Student: The target is an ABM domain-containing protein: MKFVQIIDFETERLDEMEQLLEGARQRMEGQEGGPTHRILLKDRDTPGRYLAVIEFESFEEAMRNNERPETSQMAEQLGALCTRAPRFVNCDLVDSRELK
The starting nanobody, numbered sequentially along its chain, is: QVQLVESGGGVVQPGRSLRLSCAASGFILRISDIGWYRQAPGKQRELVASINADDGTTNYADSVKGRFTISRDNSKNTMYLQMNSLKPEDTAVYYCAKEPLFSIDKKLYWGQGTQVTVSS

Tutor: All structures and binding effects here are computed, not measured.

Student: Does F102G in CDR3 improve complementarity with the target?

Tutor: No, predicted binding is about unchanged, so the start remains the working design. Glycine keeps the backbone hydrogen bond to target Gln5 but gives up the ring's packing against Ile7, Ala75, Pro86 and Phe88. Binder Ser103 also loses contacts, while Leu101 and Ile104 gain backbone hydrogen bonds that may compensate.

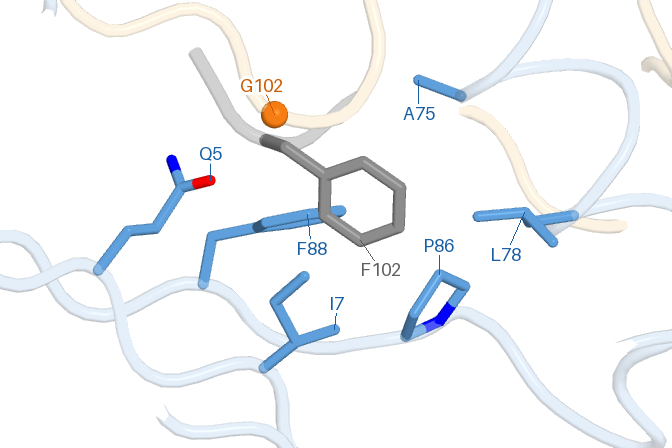
F102G near target Gln5, Ile7 and Phe88, with the old side chain gray, the new residue orange and target residues blue. Each close-up shows one of several predicted models, with close polar atoms joined by dashes; a bond that most other predictions lack is treated as absent in the text.

Student: How does I104R in CDR3 affect affinity?

Tutor: Predicted affinity drops sharply. Isoleucine nestles against target Phe3, Phe59, Met63 and Asn66, a largely hydrophobic patch that probably cannot accommodate a long, charged arginine. The mutant has no reliable bound structure.

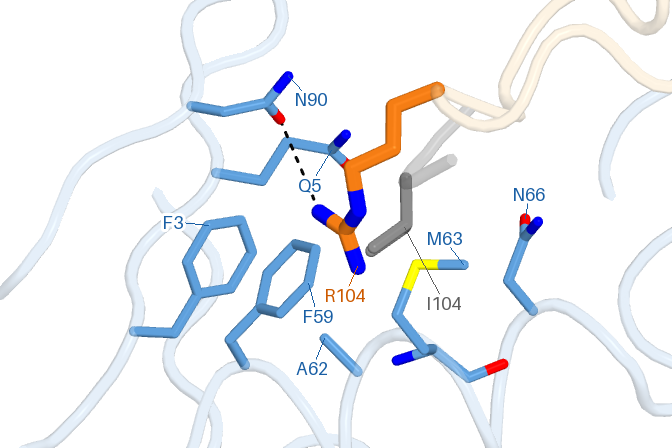
I104R near target Phe3, Phe59 and Met63.

Student: Do R30G in CDR1 and F102Y together impair binding?

Tutor: Yes, modelled binding is severely impaired, and the binder's placement becomes uncertain. Beforehand, Arg30 only grazes target Cys82 and Thr83, while Phe102 lies against nonpolar side chains. A looser loop or a poorly accommodated hydroxyl could be responsible.

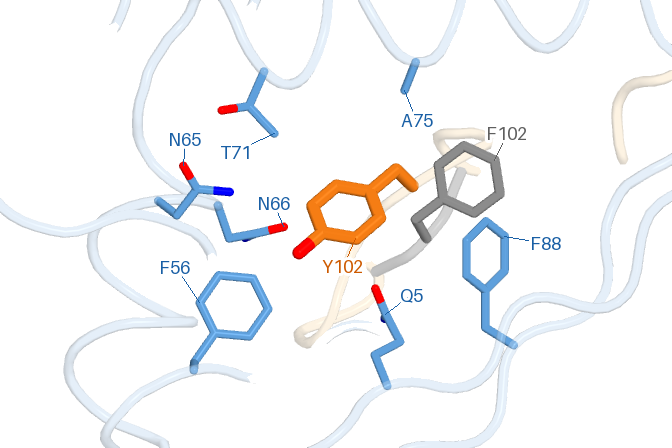
F102Y near target Gln5, Ala75 and Phe88.

Student: In which direction does I28V in CDR1, combined with F102G, push binding?

Tutor: Upward in the predictions, making this the working design. Val28 still meets target Ala80, and Gly102 still bonds to Gln5. Binder Ser103 loses contacts, but Arg30 gains a hydrogen bond to the target's Cys82 backbone, Ile31 reaches Arg84, and Leu101 forms a backbone bond to Glu76. Since F102G alone is neutral, I28V seems to matter, perhaps only in combination.

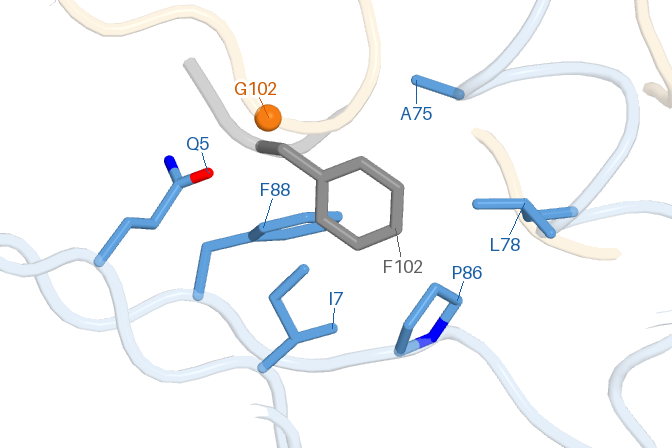
F102G near target Gln5, Pro86 and Phe88.

Student: Does I31V in CDR1 weaken binding?

Tutor: No, it strengthens predicted binding and is carried forward. Valine stays against target Gly79 and Ala85, though here it lacks isoleucine's contact with Arg84. A smaller side chain may sit more comfortably, but the contacts don't explain the gain.

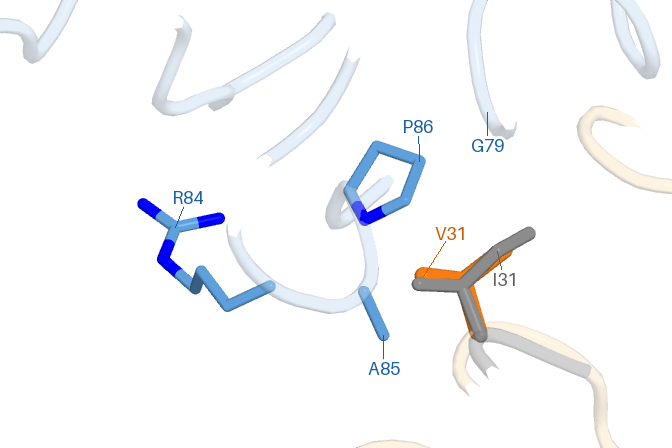
I31V near target Gly79, Arg84 and Ala85.

Student: If R30S were made, would binding suffer?

Tutor: Yes, it is expected to. Arginine donates a hydrogen bond to the backbone of target Cys82, whereas serine, probably too short to reach, makes no lasting contact.

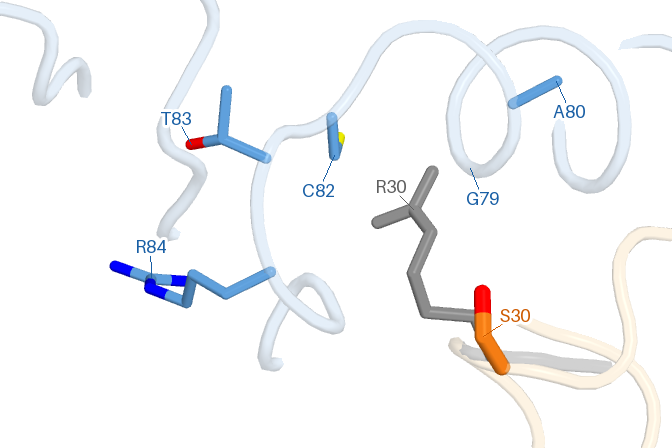
R30S near target Cys82 and Thr83.

Student: Do V28M and the CDR3 mutation L101V improve complementarity?

Tutor: No, computed binding is much worse, with no dependable pose. Val28 normally touches target Ala80, while Leu101 spans target Ala75, Glu76, Pro86 and Phe88. Methionine might crowd the first site, or valine underfill the second.

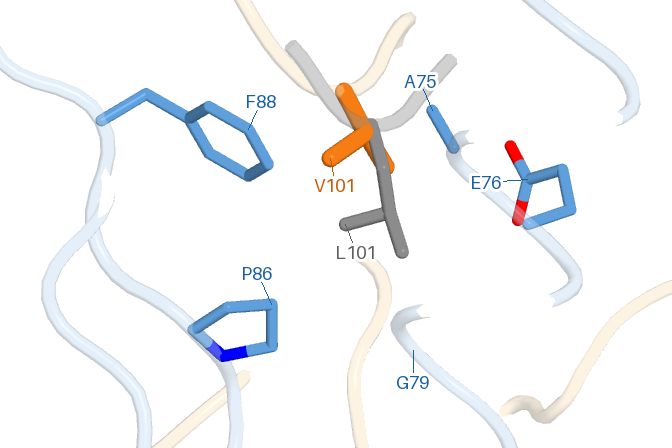
L101V overlaid on the working design's pose, near target Ala75, Glu76 and Phe88.

Student: What effect do D54I in CDR2 and L101R have on affinity?

Tutor: Predicted affinity falls steeply, and no convincing complex emerges. Isoleucine cannot reproduce Asp54's salt bridge to target Arg87, and arginine brings charge into Leu101's mostly nonpolar seat. Either could contribute.

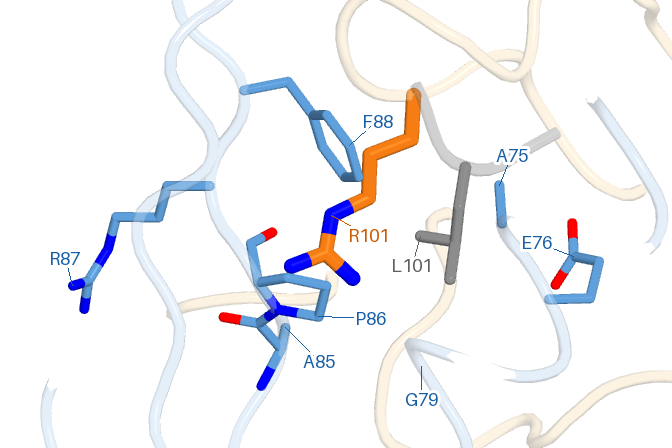
L101R overlaid on the working design's pose, near target Glu76, Pro86 and Phe88.

Student: Does D54E impair binding?

Tutor: No, modelled binding is left intact. The longer glutamate preserves the salt bridge with target Arg87 and adds packing against it, without evident benefit. The working design keeps aspartate.

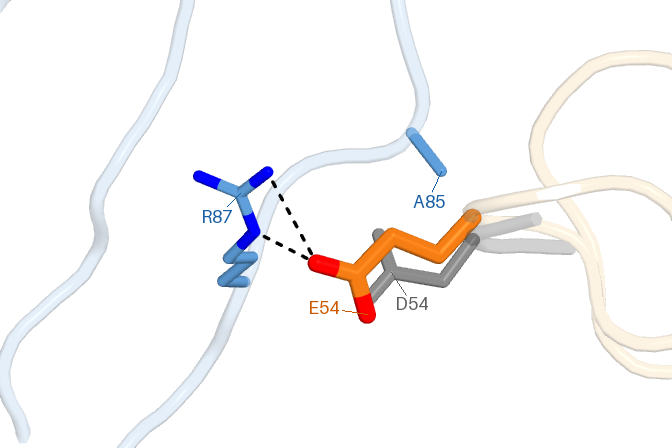
D54E near target Ala85 and Arg87.

Student: Which way do R30L and D54K push binding?

Tutor: Downward, by prediction. Leucine's side chain cannot hydrogen-bond to target Cys82, and lysine replaces the salt bridge with a like charge near target Arg87. The first loss echoes R30S, but the two effects aren't separated.

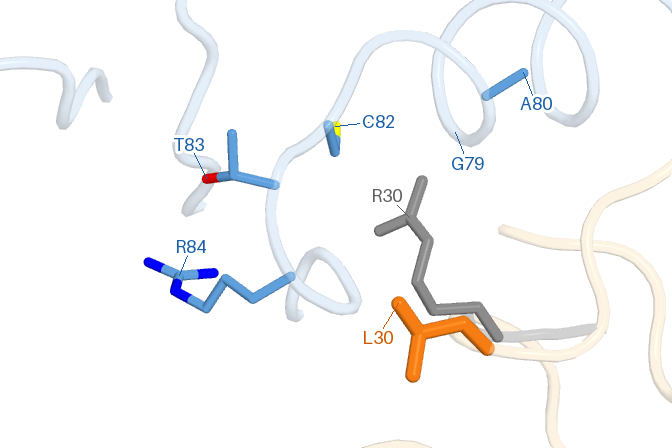
R30L near target Cys82 and Arg84.

Student: Do D54G and I104V weaken binding?

Tutor: Yes, they are predicted to. Glycine forfeits the bridge to target Arg87. Valine retains most of isoleucine's contacts but misses target Ala62, and binder Leu101 slips off Pro86. Looser packing is a plausible cause, though neither mutation is isolated.

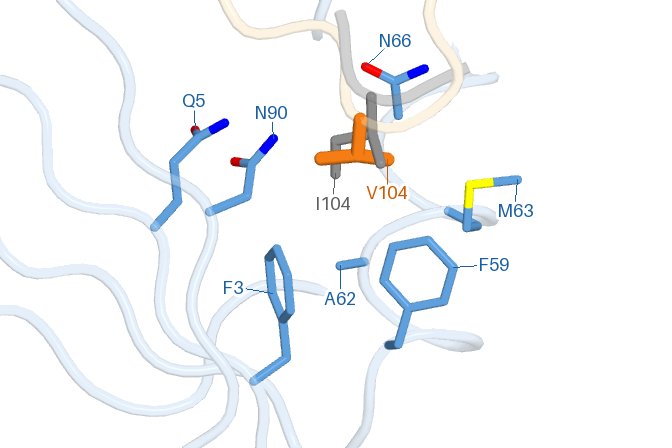
I104V near target Phe59, Ala62 and Met63.

Student: Would binding suffer with D54L?

Tutor: No, it is expected to hold steady, and the working design stays as it is. Leucine trades the bridge to target Arg87 for packing against Ala85, suggesting that the charge pair is replaceable.

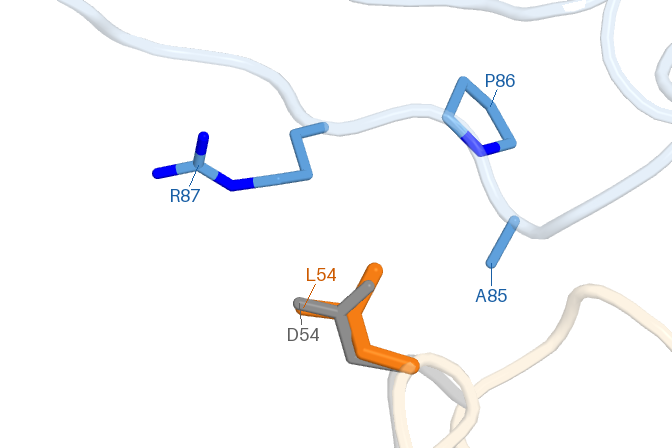
D54L near target Ala85, Pro86 and Arg87.

Student: Do S103A and I104V, both in CDR3, improve the fit?

Tutor: No, computed binding worsens. Binder residue 103 only skims the target either way, while Val104 again loses target Ala62. Two setbacks sharing I104V suggest that isoleucine's extra carbon fills useful space.

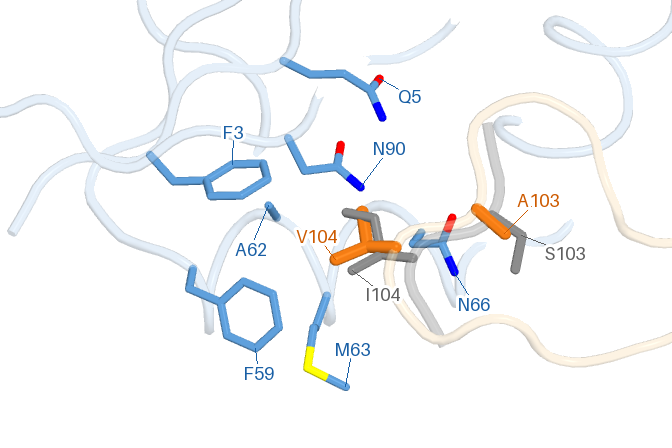
S103A and I104V near target Ala62, Asn66 and Asn90.

Student: What does F27N in CDR1 do to affinity?

Tutor: Predicted affinity decreases greatly, leaving the bound arrangement unclear. Phe27 rests against Glu76 on a target helix. Small, polar asparagine probably cannot replace that broad ring, which may also support the loop's shape.

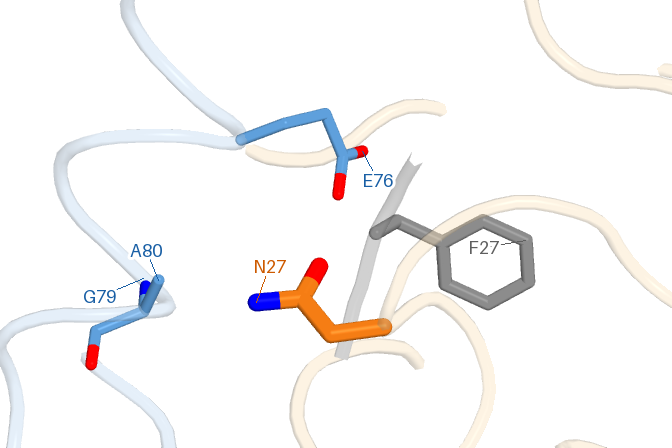
F27N near target Glu76, Gly79 and Ala80.

Student: Do S103Q and I104N impair binding?

Tutor: Yes, heavily in the prediction, which finds no trustworthy pose. Ser103 has little contact to lose, but Ile104 lies against the target's Phe3, Phe59 and Met63. Burying a polar amide there is probably costly, although the larger glutamine could also interfere.

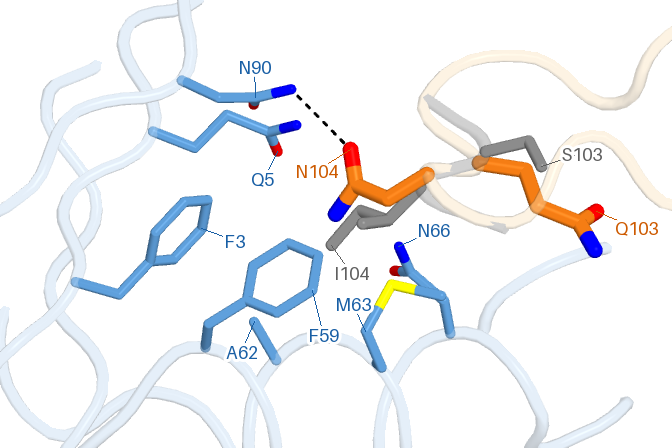
S103Q and I104N near target Phe3, Phe59 and Asn66.

Student: In which direction do D54E and I104T move binding?

Tutor: Downward, as modelled. Glu54 maintains the bridge to target Arg87, but of isoleucine's partners threonine keeps only Phe59. Binder Leu101 and Asp105 also lose some packing. With D54E neutral alone, the smaller, more polar threonine is the likely cause.

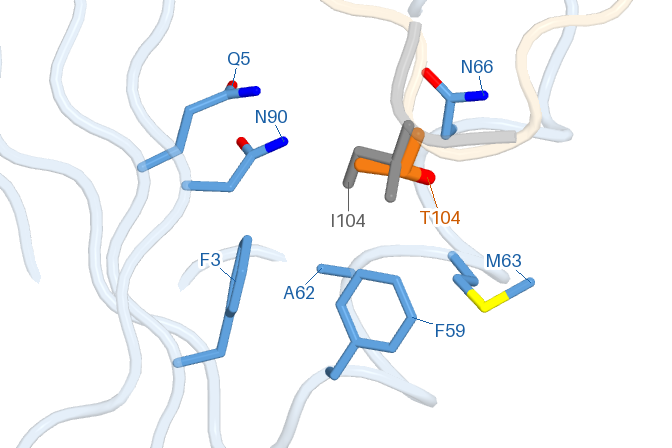
I104T near target Phe3, Phe59 and Met63.

Student: Does P100R in CDR3 weaken binding?

Tutor: No, predicted binding strengthens, and Arg100 joins the working design. Both proline and arginine merely brush target Ser72 and Glu76, so the contacts offer no explanation. Attraction to the acidic Glu76 or a freer backbone might help.

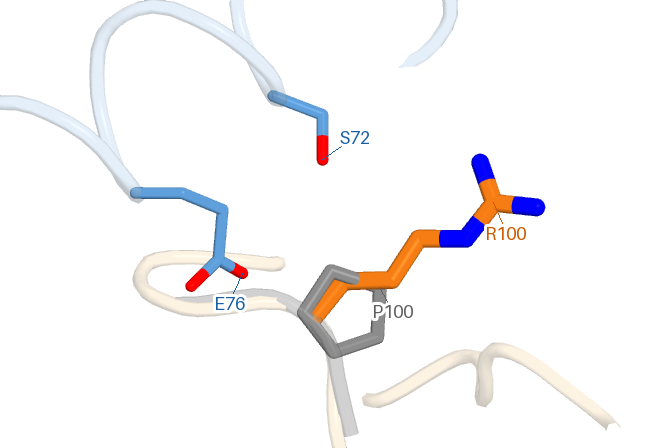
P100R near target Ser72 and Glu76.

Student: If D54A were made, would binding suffer?

Tutor: No, computed binding holds steady, and with no gain Asp54 stays. Alanine loses the bridge to target Arg87 and hardly reaches Ala85. That bridge apparently adds little, perhaps because water competes for both charges.

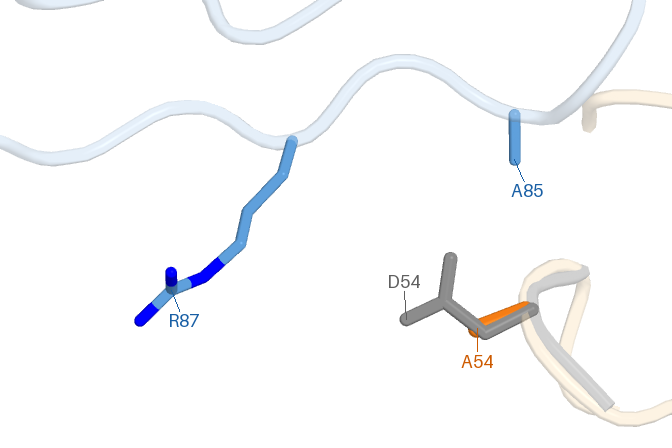
D54A near target Ala85 and Arg87.

Student: Does V31L improve complementarity?

Tutor: No, predicted binding worsens. In the current working design, valine contacts target Gly79, Arg84 and Ala85; leucine keeps only Arg84. Binder Arg30 also loses its bond to Cys82, although binder Val2 gains contact with Glu76. Leucine's longer, differently branched shape may displace the loop.

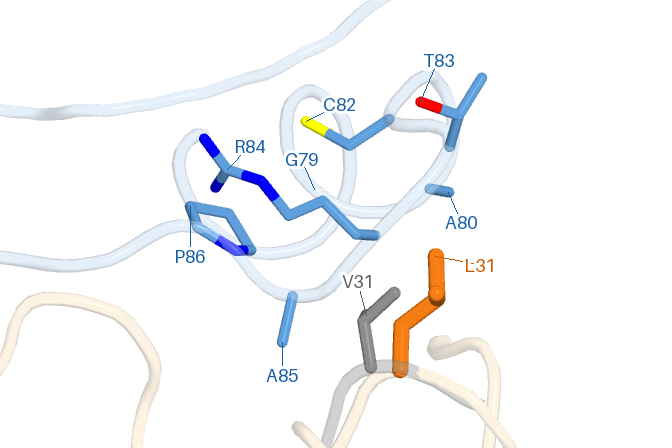
V31L near target Gly79, Cys82, Arg84 and Ala85.

Student: Which design is best overall?

Tutor: The one carrying I28V, I31V, P100R and F102G, which has a confidently modelled interface and is predicted to bind far better than the start: QVQLVESGGGVVQPGRSLRLSCAASGFVLRVSDIGWYRQAPGKQRELVASINADDGTTNYADSVKGRFTISRDNSKNTMYLQMNSLKPEDTAVYYCAKERLGSIDKKLYWGQGTQVTVSS

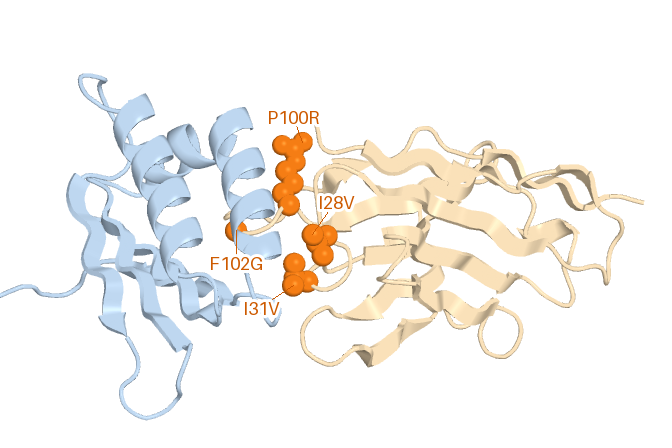
The final complex, with the target pale blue, the binder pale orange and side chains that differ from the start as orange spheres.

Student: What does this target want from a binder?

Tutor: The predictions favor closely fitted hydrophobic side chains. In CDR3, that means isoleucine at 104 for the target's patch around Phe3, Phe59 and Met63, and probably leucine at 101, though it changes only in paired mutants. Position 102 can bond to target Gln5 without a side chain, and arginine is preferred to proline at 100.

In CDR1, they favor phenylalanine at 27, compact valines at 28 and 31, and arginine at 30 to reach the target's Cys82 backbone. Binder Lys98, Asp105 and Tyr109 make polar contacts with target Glu76, Asn66 and Ser72 respectively, but their importance is untested. Position 54 tolerates glutamate, leucine or alanine, so its salt bridge looks optional.

The predictions argue against smaller, polar or charged residues at binder position 104, asparagine at 27, a shorter side chain at 30 and extra bulk at 31.